The target is a DUF192 domain-containing protein from Bacteria, and the chain modelled here may be only one domain of it. The binder is a nanobody, a single antibody domain that reaches its target mainly through three loops, CDR1 to CDR3. Both chains are numbered sequentially from their first residue.

Target sequence: MIQQPLKSVKIYLESNPAFRITAGLCQTFSTRLLGFVFKNTLDADYGLFFPGTTSSIVNSAIHMFFVNFNLAVFWLDENYSVVDKVLAQRWHPFYAPSKPARHILELHESRLADISIGDRLIISNEK

Starting nanobody, the first template: QVQLQESGGGLVQAGGSLRLSCAASGNSYDIYFMGWYRQAPGKEREFVAAISYGGITKYADSVKGRFTISRDNAKNTVYLQMNSLKPEDTAVYYCASPAKGYWGQGTQVTVSS

Modelled complex:
């Protein structure tokens, strides 16, 4: 498995500006396929962001193959509003949103309660 | 589109062996990881084994040492060799991949005592 540094973005909650996450961008074939596959640790301040080009239920499904920890998963519409969320269990093969989604955010499991359905996220390319 | 088709199930006595196959079609993303899951009556589906395109494997503790997952990338087919079968292994076995949440149709394995 080849690991390379990801470009990162800052993610804020519109409703709580003190919420701040650094997320790696998964926008290539390999980074979208792998995500957290084979990772040993995950900081509560770090995540992965999967930008998309179309809104879909099926194309927004995520997989958990070889992911060794649970993930808080958030599905976002084209305006970065949360349309669904789940605590994705390790060992379960895949999850999909209940509504069409464009973007996906994967965070430490402790973050599931920090972001609610309907919240809007702000994505910044600044470091 | 991914398509998954399991075969190789059947009735076998405890201590016996079966080999399951899962023929898959799809792009590299859809078939890069493949796995076997099983569901006994009244229970939720549970993980059995998984394999990456490059041959990295993972097993549930309950089957480690008895089951072997392998793949033939030229045929896009994944196999589950099940040895030393126990009545507790009785279940419908499903093939799964990352592809958009699709399960295979399942194949019944019944282990008699």
């Amino acid at each position: 498995m080849i690991q390379q540094p990801l470009k990162s973005v800052k993610i804020y909650l519109e409703s709580n500006p003190a919420f701040r996450i650094t997320a790696g961008l998964c926008q290539t074939f390999s980074t979208r396929l792998l995500g957290f596959v084979f990772k040993n640790t995950l900081d509560a301040d770090y995540g992965l962001f999967f930008p998309g080009t179309t809104s879909s239920i099926v194309n927004s499904a995520i997989h958990m193959f070889f992911v060794n920890f649970n993930l808080a998963v958030f599905w976002l519409d084209e305006n970065y509003s949360v349309v669904d969320k789940v605590l994705a269990q390790r060992w379960h093969p895949f999850y999909a949103p209940s509504k069409p989604a464009r973007h996906i955010l994967e965070l430490h499991e402790s973050r599931l309660a920090d972001i609610s359905i309907g919240d809007r996220l702000i994505i910044s390319n600044e470091k | 589109q991914v398509q998954l088709q399991e075969s190789g199930g059947g009735l076998v006595q405890a201590g016996g062996s079966l080999r399951l196959s899962c023929a898959a079609s799809g792009n590299s993303y859809d078939i890069y990881f493949m796995g076997w899951y099983r569901q006994a009556p009244g229970k939720e589906r549970e993980f059995v084994a998984a394999i990456s395109y490059g041959g990295i494997t993972k097993y549930a503790d309950s089957v480690k040492g008895r089951f072997t997952i392998s793949r033939d990338n030229a045929k896009n087919t994944v196999y589950l060799q099940m040895n030393s079968l126990k009545p507790e292994d009785t279940a419908v076995y499903y093939c799964a991949s990352p592809a958009k949440g699709y399960w295979g149709q399942g194949t019944q394995v019944t282990v008699s005592s």

The target site is strongly hydrophobic and rich in aromatic rings. F29, L33 and L34 lie in helices, while V37, F38, H63, F65, F66, W91, H92, P93 and F94 lie in loops. In the starting model, the binder's F33 (CDR1) sits at the centre, against L33, L34, V37, H63, F65 and F66. Y29 and Y32 (CDR1) also meet the helical side, and A50, I56 and K58 (CDR2) cover F38, F66 and W91. P98 (CDR3) lies against H63 and F65. From the framework, Y37 hydrogen-bonds to the backbone of W91, F47 contacts W91, and W103 rests on P93 and F94.

The complexes are predicted structures, and every effect on binding is judged from those predictions, not from experiment. Each round tests substitutions on the template, the best design so far.

**Round 1: I56N and K58N**

Computed I56N with K58N vs. the template: strongly negative for binding. The template is unchanged. Both positions are in CDR2, where I56 contacts F38, and K58 contacts F66 and W91 and hydrogen-bonds to N68. The variant's placement is too uncertain to show what either asparagine does. Losing a greasy side chain and a charged one together may weaken this edge, but the pair cannot be separated.

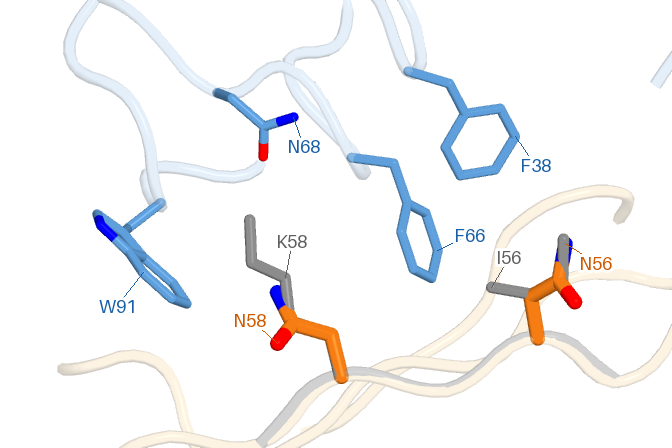
I56N and K58N, laid onto the earlier design's pose, near target residues F38, F66, N68 and W91; old side chains are gray, new ones orange and target residues blue. Here and below, any dashes link polar atoms that lie close in one sampled model; some don't hold up in repeat predictions, and the text doesn't count them.

**Round 2: S97T and G101W**

The S97T and G101W variant shows much poorer predicted binding, and the template stands. Both residues are in CDR3. S97 lies at the margin of F65 and F94, and G101 at the margin of A61 and F94. The new model gives no reliable placement, so the fate of these slight contacts is unknown. Tryptophan is far larger than glycine, and crowding is a plausible cause, though S97T changes alongside it.

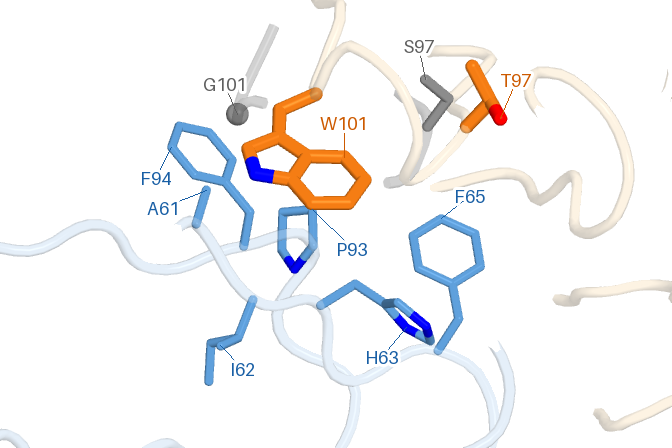
S97T and G101W in the binder, with target residues A61, F65, P93 and F94 among those drawn.

**Round 3: K58N and K100P**

As for K58N with K100P, the binder ends up with better predicted binding, and this pair enters the template. In CDR2, N58 keeps contact with F66 but gives up W91 and the hydrogen bond to N68. In CDR3, K100 touches only V58, whereas P100 reaches V58, A61 and F94. Exchanging a charged side chain for a compact nonpolar one plausibly suits these neighbours, although the gain belongs to the pair.

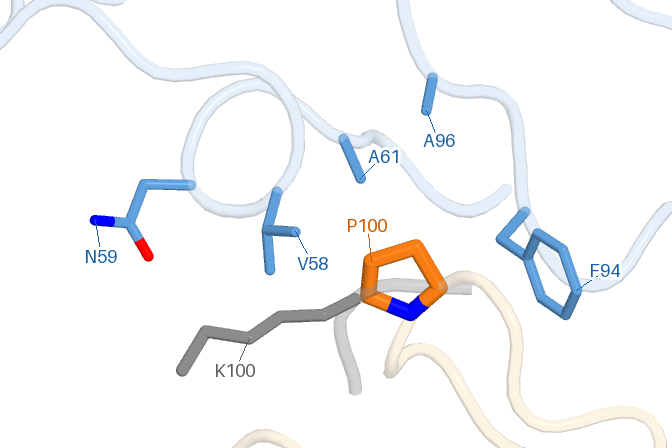
K100P in the binder, with target residues V58, A61 and F94 among those drawn.

**Round 4: Y29R and A96G**

Where Y29R and A96G are made, this binder's predicted affinity slips a long way, so neither is kept. Y29, in CDR1, rests on F29 and L33 of the target, and A96, in CDR3, rests on P93. No dependable pose emerges for the variant. Arginine puts a positive charge where an aromatic ring met nonpolar residues, a likely mismatch, but the loss of the alanine methyl group could also contribute.

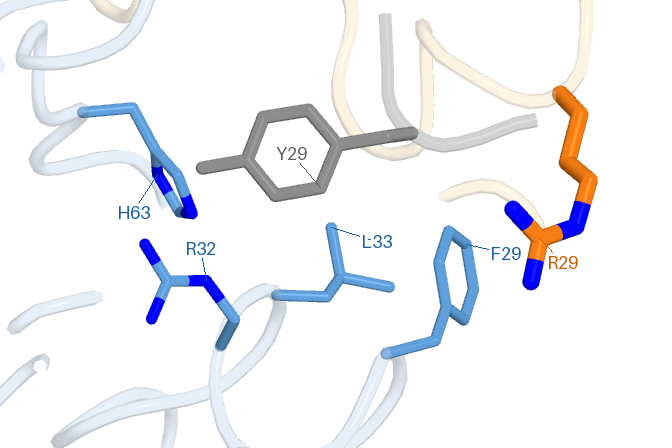
Y29R, laid onto the earlier design's pose, near target residues F29 and L33.

**Round 5: Y32W and I56N**

In terms of binding the target, Y32W with I56N presumably makes the binder superior to the template, and both are carried forward. W32, in CDR1, holds the same contact with L33 as Y32 did. N56, in CDR2, stays against F38 and F66, as I56 had. Tryptophan's larger aromatic surface may help beside a leucine, but the unchanged contact list does not account for the gain. I56N is thus tolerated here, unlike its pairing with K58N on the starting design.

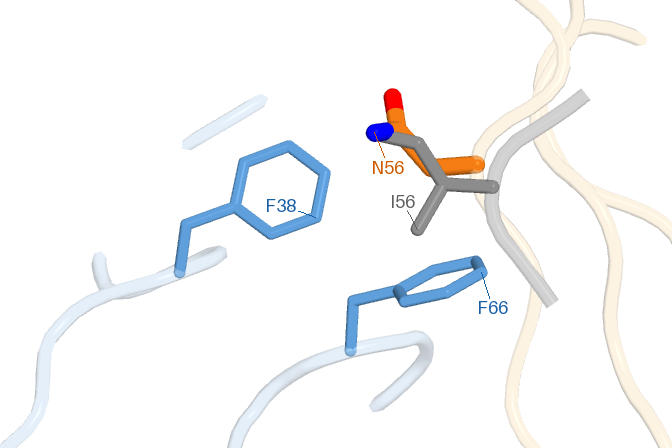
I56N in the binder, with target residues F38 and F66.

**Round 6: N56A and A99W**

Computed N56A with A99W vs. the template: negative for binding, and the template holds. A56 still meets F38 but loses F66, consistent with its shorter side chain. In CDR3, residue 99 moves from the fringe of F94 to the fringe of L33, so the large tryptophan finds no firm contact. P100 also loses A61 and F94. Either substitution could be responsible.

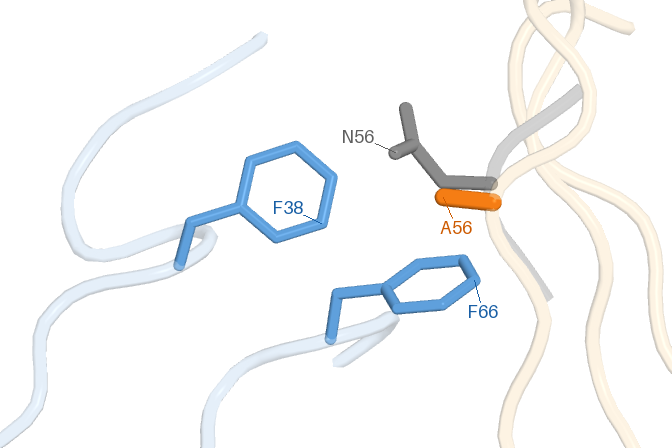
N56A in the binder, with target residues F38 and F66.

**Round 7: Y53L and Y102K**

The Y53L and Y102K variant shows better predicted binding and becomes the template. Residue 53, in CDR2, has no steady target contact before or after. Residue 102, in CDR3, only grazes F94 as either tyrosine or lysine. P100 meanwhile loses its contacts with A61 and F94. The contacts therefore do not explain the improvement, and the two substitutions cannot be told apart.

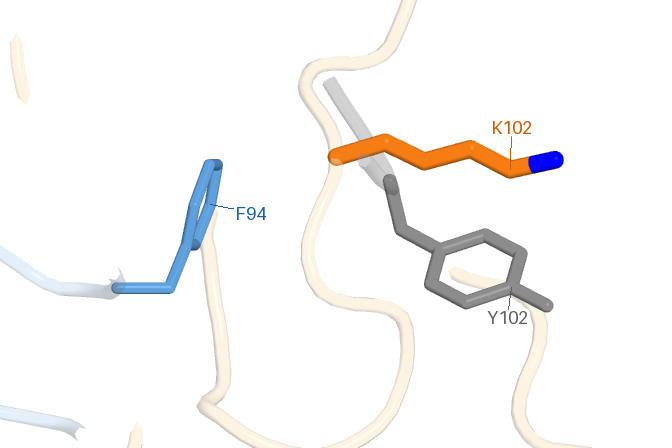
Y102K in the binder, with target residue F94.

**Round 8: G35Q and I51L**

As for G35Q with I51L, the binder ends up with far worse predicted binding, and the template is retained. G35, in CDR1, lies at the edge of F65, and I51, in CDR2, at the edge of F66. The variant has no trustworthy pose to compare. Glutamine adds a long polar side chain where glycine has none, which may disturb the fit near F65; I51L is a milder change in size and polarity.

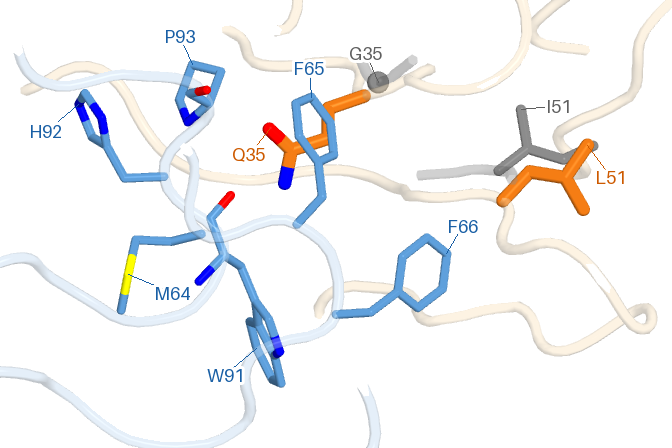
G35Q and I51L, laid onto the earlier design's pose, with target residues F65, F66 and W91 among those drawn.

**Round 9: A99G and K102Y**

Where A99G and K102Y are made, this binder's predicted affinity drops sharply, and both are set aside. A99 has no steady target contact, and K102 only skirts F94. The model of the variant is too uncertain to reveal new contacts. K102Y restores the starting residue, so the result agrees with lysine being favoured at 102, but A99G may share the blame.

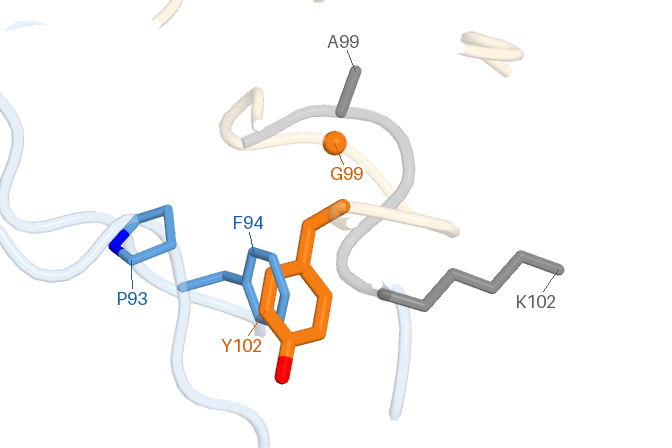
A99G and K102Y, laid onto the earlier design's pose, near target residues P93 and F94.

**Round 10: G35A and S52R**

In terms of binding the target, G35A with S52R presumably makes the binder far inferior to the template, which remains in place. G35 borders F65, while S52, in CDR2, rests on F66. Neither new side chain can be placed with confidence. Arginine is much larger than serine and charged, a probable poor match for the ring of F66. G35A is a small change, yet its share is unresolved.

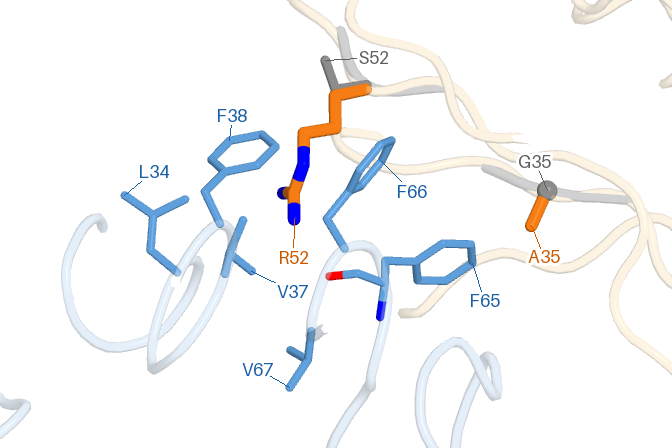
G35A and S52R, laid onto the earlier design's pose, with target residues F38, F65 and F66 among those drawn.

**Round 11: T57Y and K102L**

Computed T57Y with K102L vs. the template: strongly negative for binding, so the template is kept. Y57, in CDR2, brushes F66 no more firmly than T57 did, and L102 gives up the light contact with F94. Nearby, N56 loses F66 and A96 loses P93. The bulk of tyrosine may displace its CDR2 neighbour, though K102L could contribute.

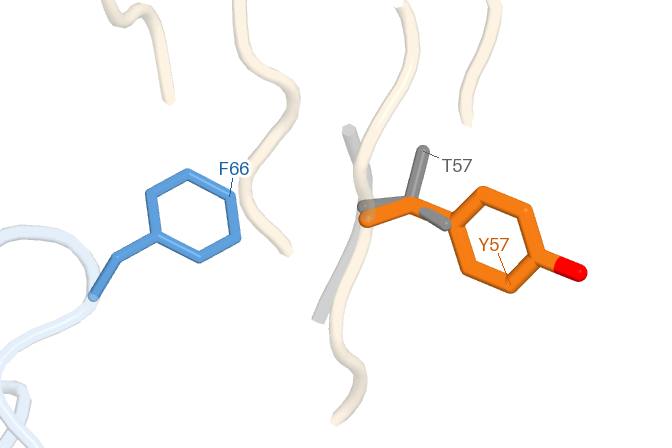
T57Y in the binder, with target residue F66.

**Round 12: M34Y and N58W**

The M34Y and N58W variant shows far poorer predicted binding and does not replace the template. M34, in CDR1, sits at the margin of F65, while N58 contacts F66 and W91. The variant's pose is unreliable. Tryptophan is aromatic, like its neighbours, but much larger than asparagine, so a lack of room is a reasonable inference. M34Y adds its own uncertainty.

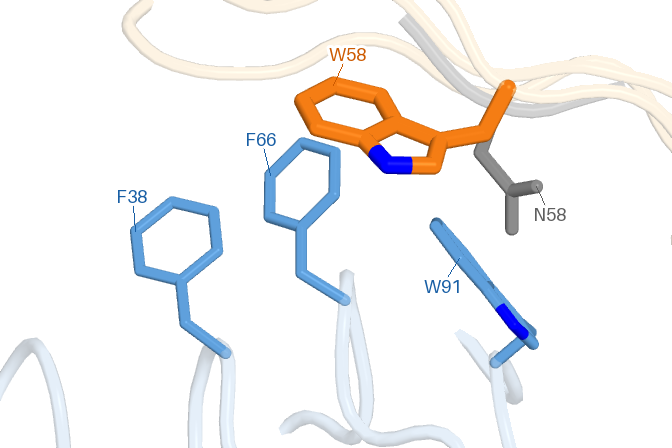
N58W in the binder, with target residues F38, F66 and W91.

**Round 13: T57L and G101A**

As for T57L with G101A, the binder ends up with much worse predicted binding, and the template carries on. L57 still only skims F66. A101 gains a firm contact with F94, as does A96. Against this, Y37 loses its hydrogen bond to the backbone of W91, A50 loses F65, and N58 loses W91. The added contacts with F94 may come at the expense of the W91 side.

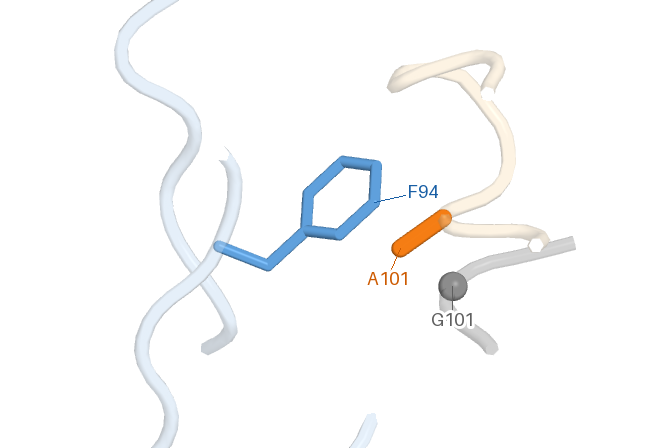
G101A in the binder, with the old binder laid onto the new pose, near target residue F94.

**Round 14: N58S and K102A**

Where N58S and K102A are made, this binder's predicted affinity slips, and the template is not updated. S58 keeps both F66 and W91, and A102 still only grazes F94. A50 gains W91 and P100 gains V58 and A61, while S52 loses F66. The contacts give no clear reason for the decline. Serine is shorter than asparagine, and alanine lacks lysine's charge; either difference might matter.

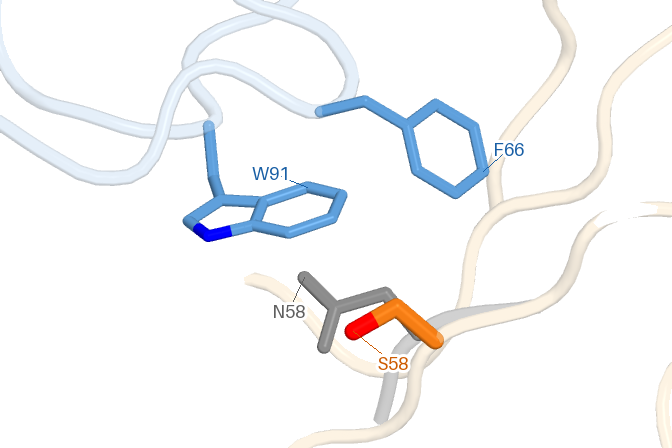
N58S in the binder, with target residues F66 and W91.

**Round 15: W32L and N58K**

In terms of binding the target, W32L with N58K presumably makes the binder far inferior to the template, which stays as it is. L32 still meets L33, and K58 still meets F66 and W91, but F33 loses its contact with L33. Leucine lacks tryptophan's aromatic surface, a possible cost on the helical side. N58K brings back the starting lysine, so the drop cannot be assigned to W32L alone.

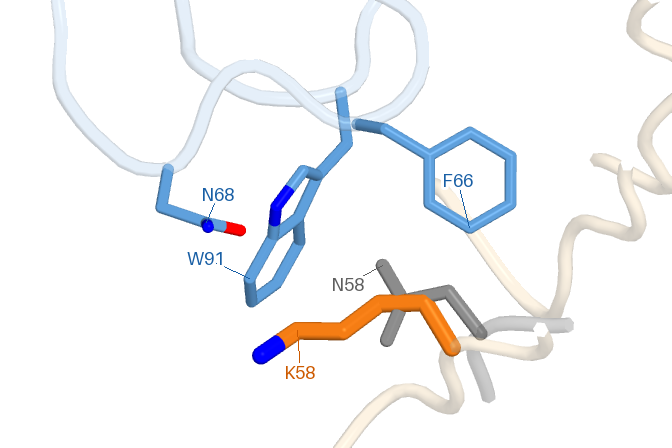
N58K in the binder, with target residues F66, N68 and W91.

**Round 16: N56V and K102I**

Computed N56V with K102I vs. the template: strongly negative for binding, and the template is unchanged. V56 keeps F66 but loses F38, and I102 remains at the fringe of F94. A50 gains W91, while N58 loses F66. Valine lacks asparagine's polar group, which may matter at this edge, but the loss of lysine's charge at 102 is an equally open explanation.

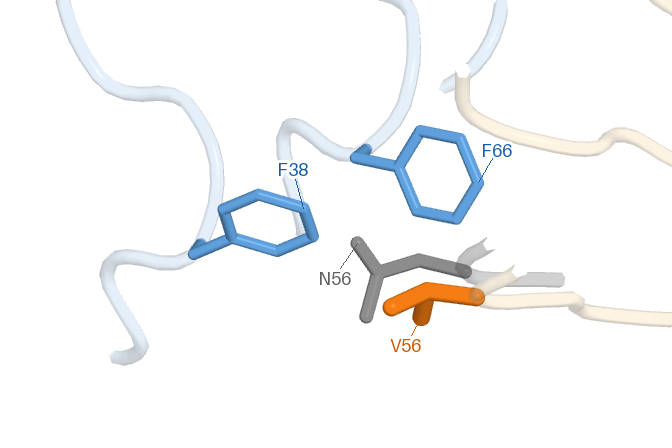
N56V in the binder, with target residues F38 and F66.

**The final design**

The best design overall is the template set in round 7. It carries Y32W, Y53L, I56N, K58N, K100P and Y102K, and is predicted to bind far better than the starting nanobody. Its interface is modelled with confidence.

Final nanobody: QVQLQESGGGLVQAGGSLRLSCAASGNSYDIWFMGWYRQAPGKEREFVAAISLGGNTNYADSVKGRFTISRDNAKNTVYLQMNSLKPEDTAVYYCASPAPGKWGQGTQVTVSS

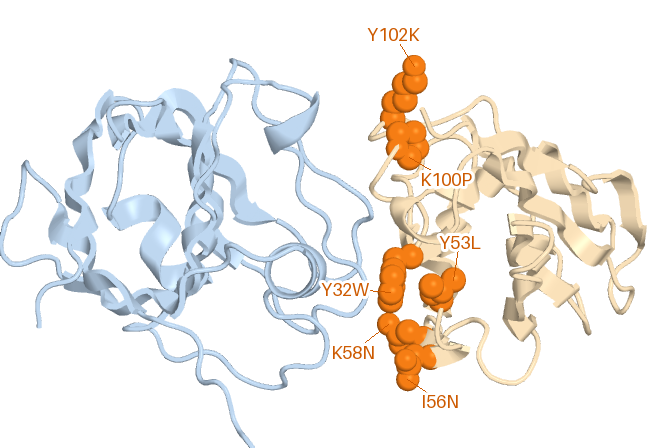
The whole final complex, with the target in pale blue, the binder in pale orange and the side chains that differ from the start as orange spheres.

**What this target wants from a binder**

The predictions favor a nonpolar, largely aromatic core with small or polar residues around it. F33 carries the centre, against L33, V37, H63, F65 and F66, with P98 beside it on H63 and F65. Y37, F47 and W103 hold the W91 to F94 stretch, and Y37 adds a hydrogen bond to the backbone of W91. None of these five is varied, so their importance is read from contacts alone. At 32, tryptophan is favored over tyrosine and leucine, though always with a second substitution present.

In CDR2, asparagine is the favored residue at both 56 and 58. Alanine and valine at 56 each lose a contact and accompany weaker predicted binding, as do tryptophan, serine and lysine at 58. In CDR3, proline suits 100 when introduced with K58N, and lysine is favored at 102 over tyrosine, leucine, alanine and isoleucine, for reasons the contacts leave unclear.

What to avoid follows with similar caution, since every substitution is tested in a pair. Arginine at 29 or 52, bulk at 101, and any tested change at 35, 57 or 99 all accompany poorer predictions. Even G101A, which gains contact with F94, coincides with losses around W91. The predictions therefore favor preserving the whole interface over adding contact at one point.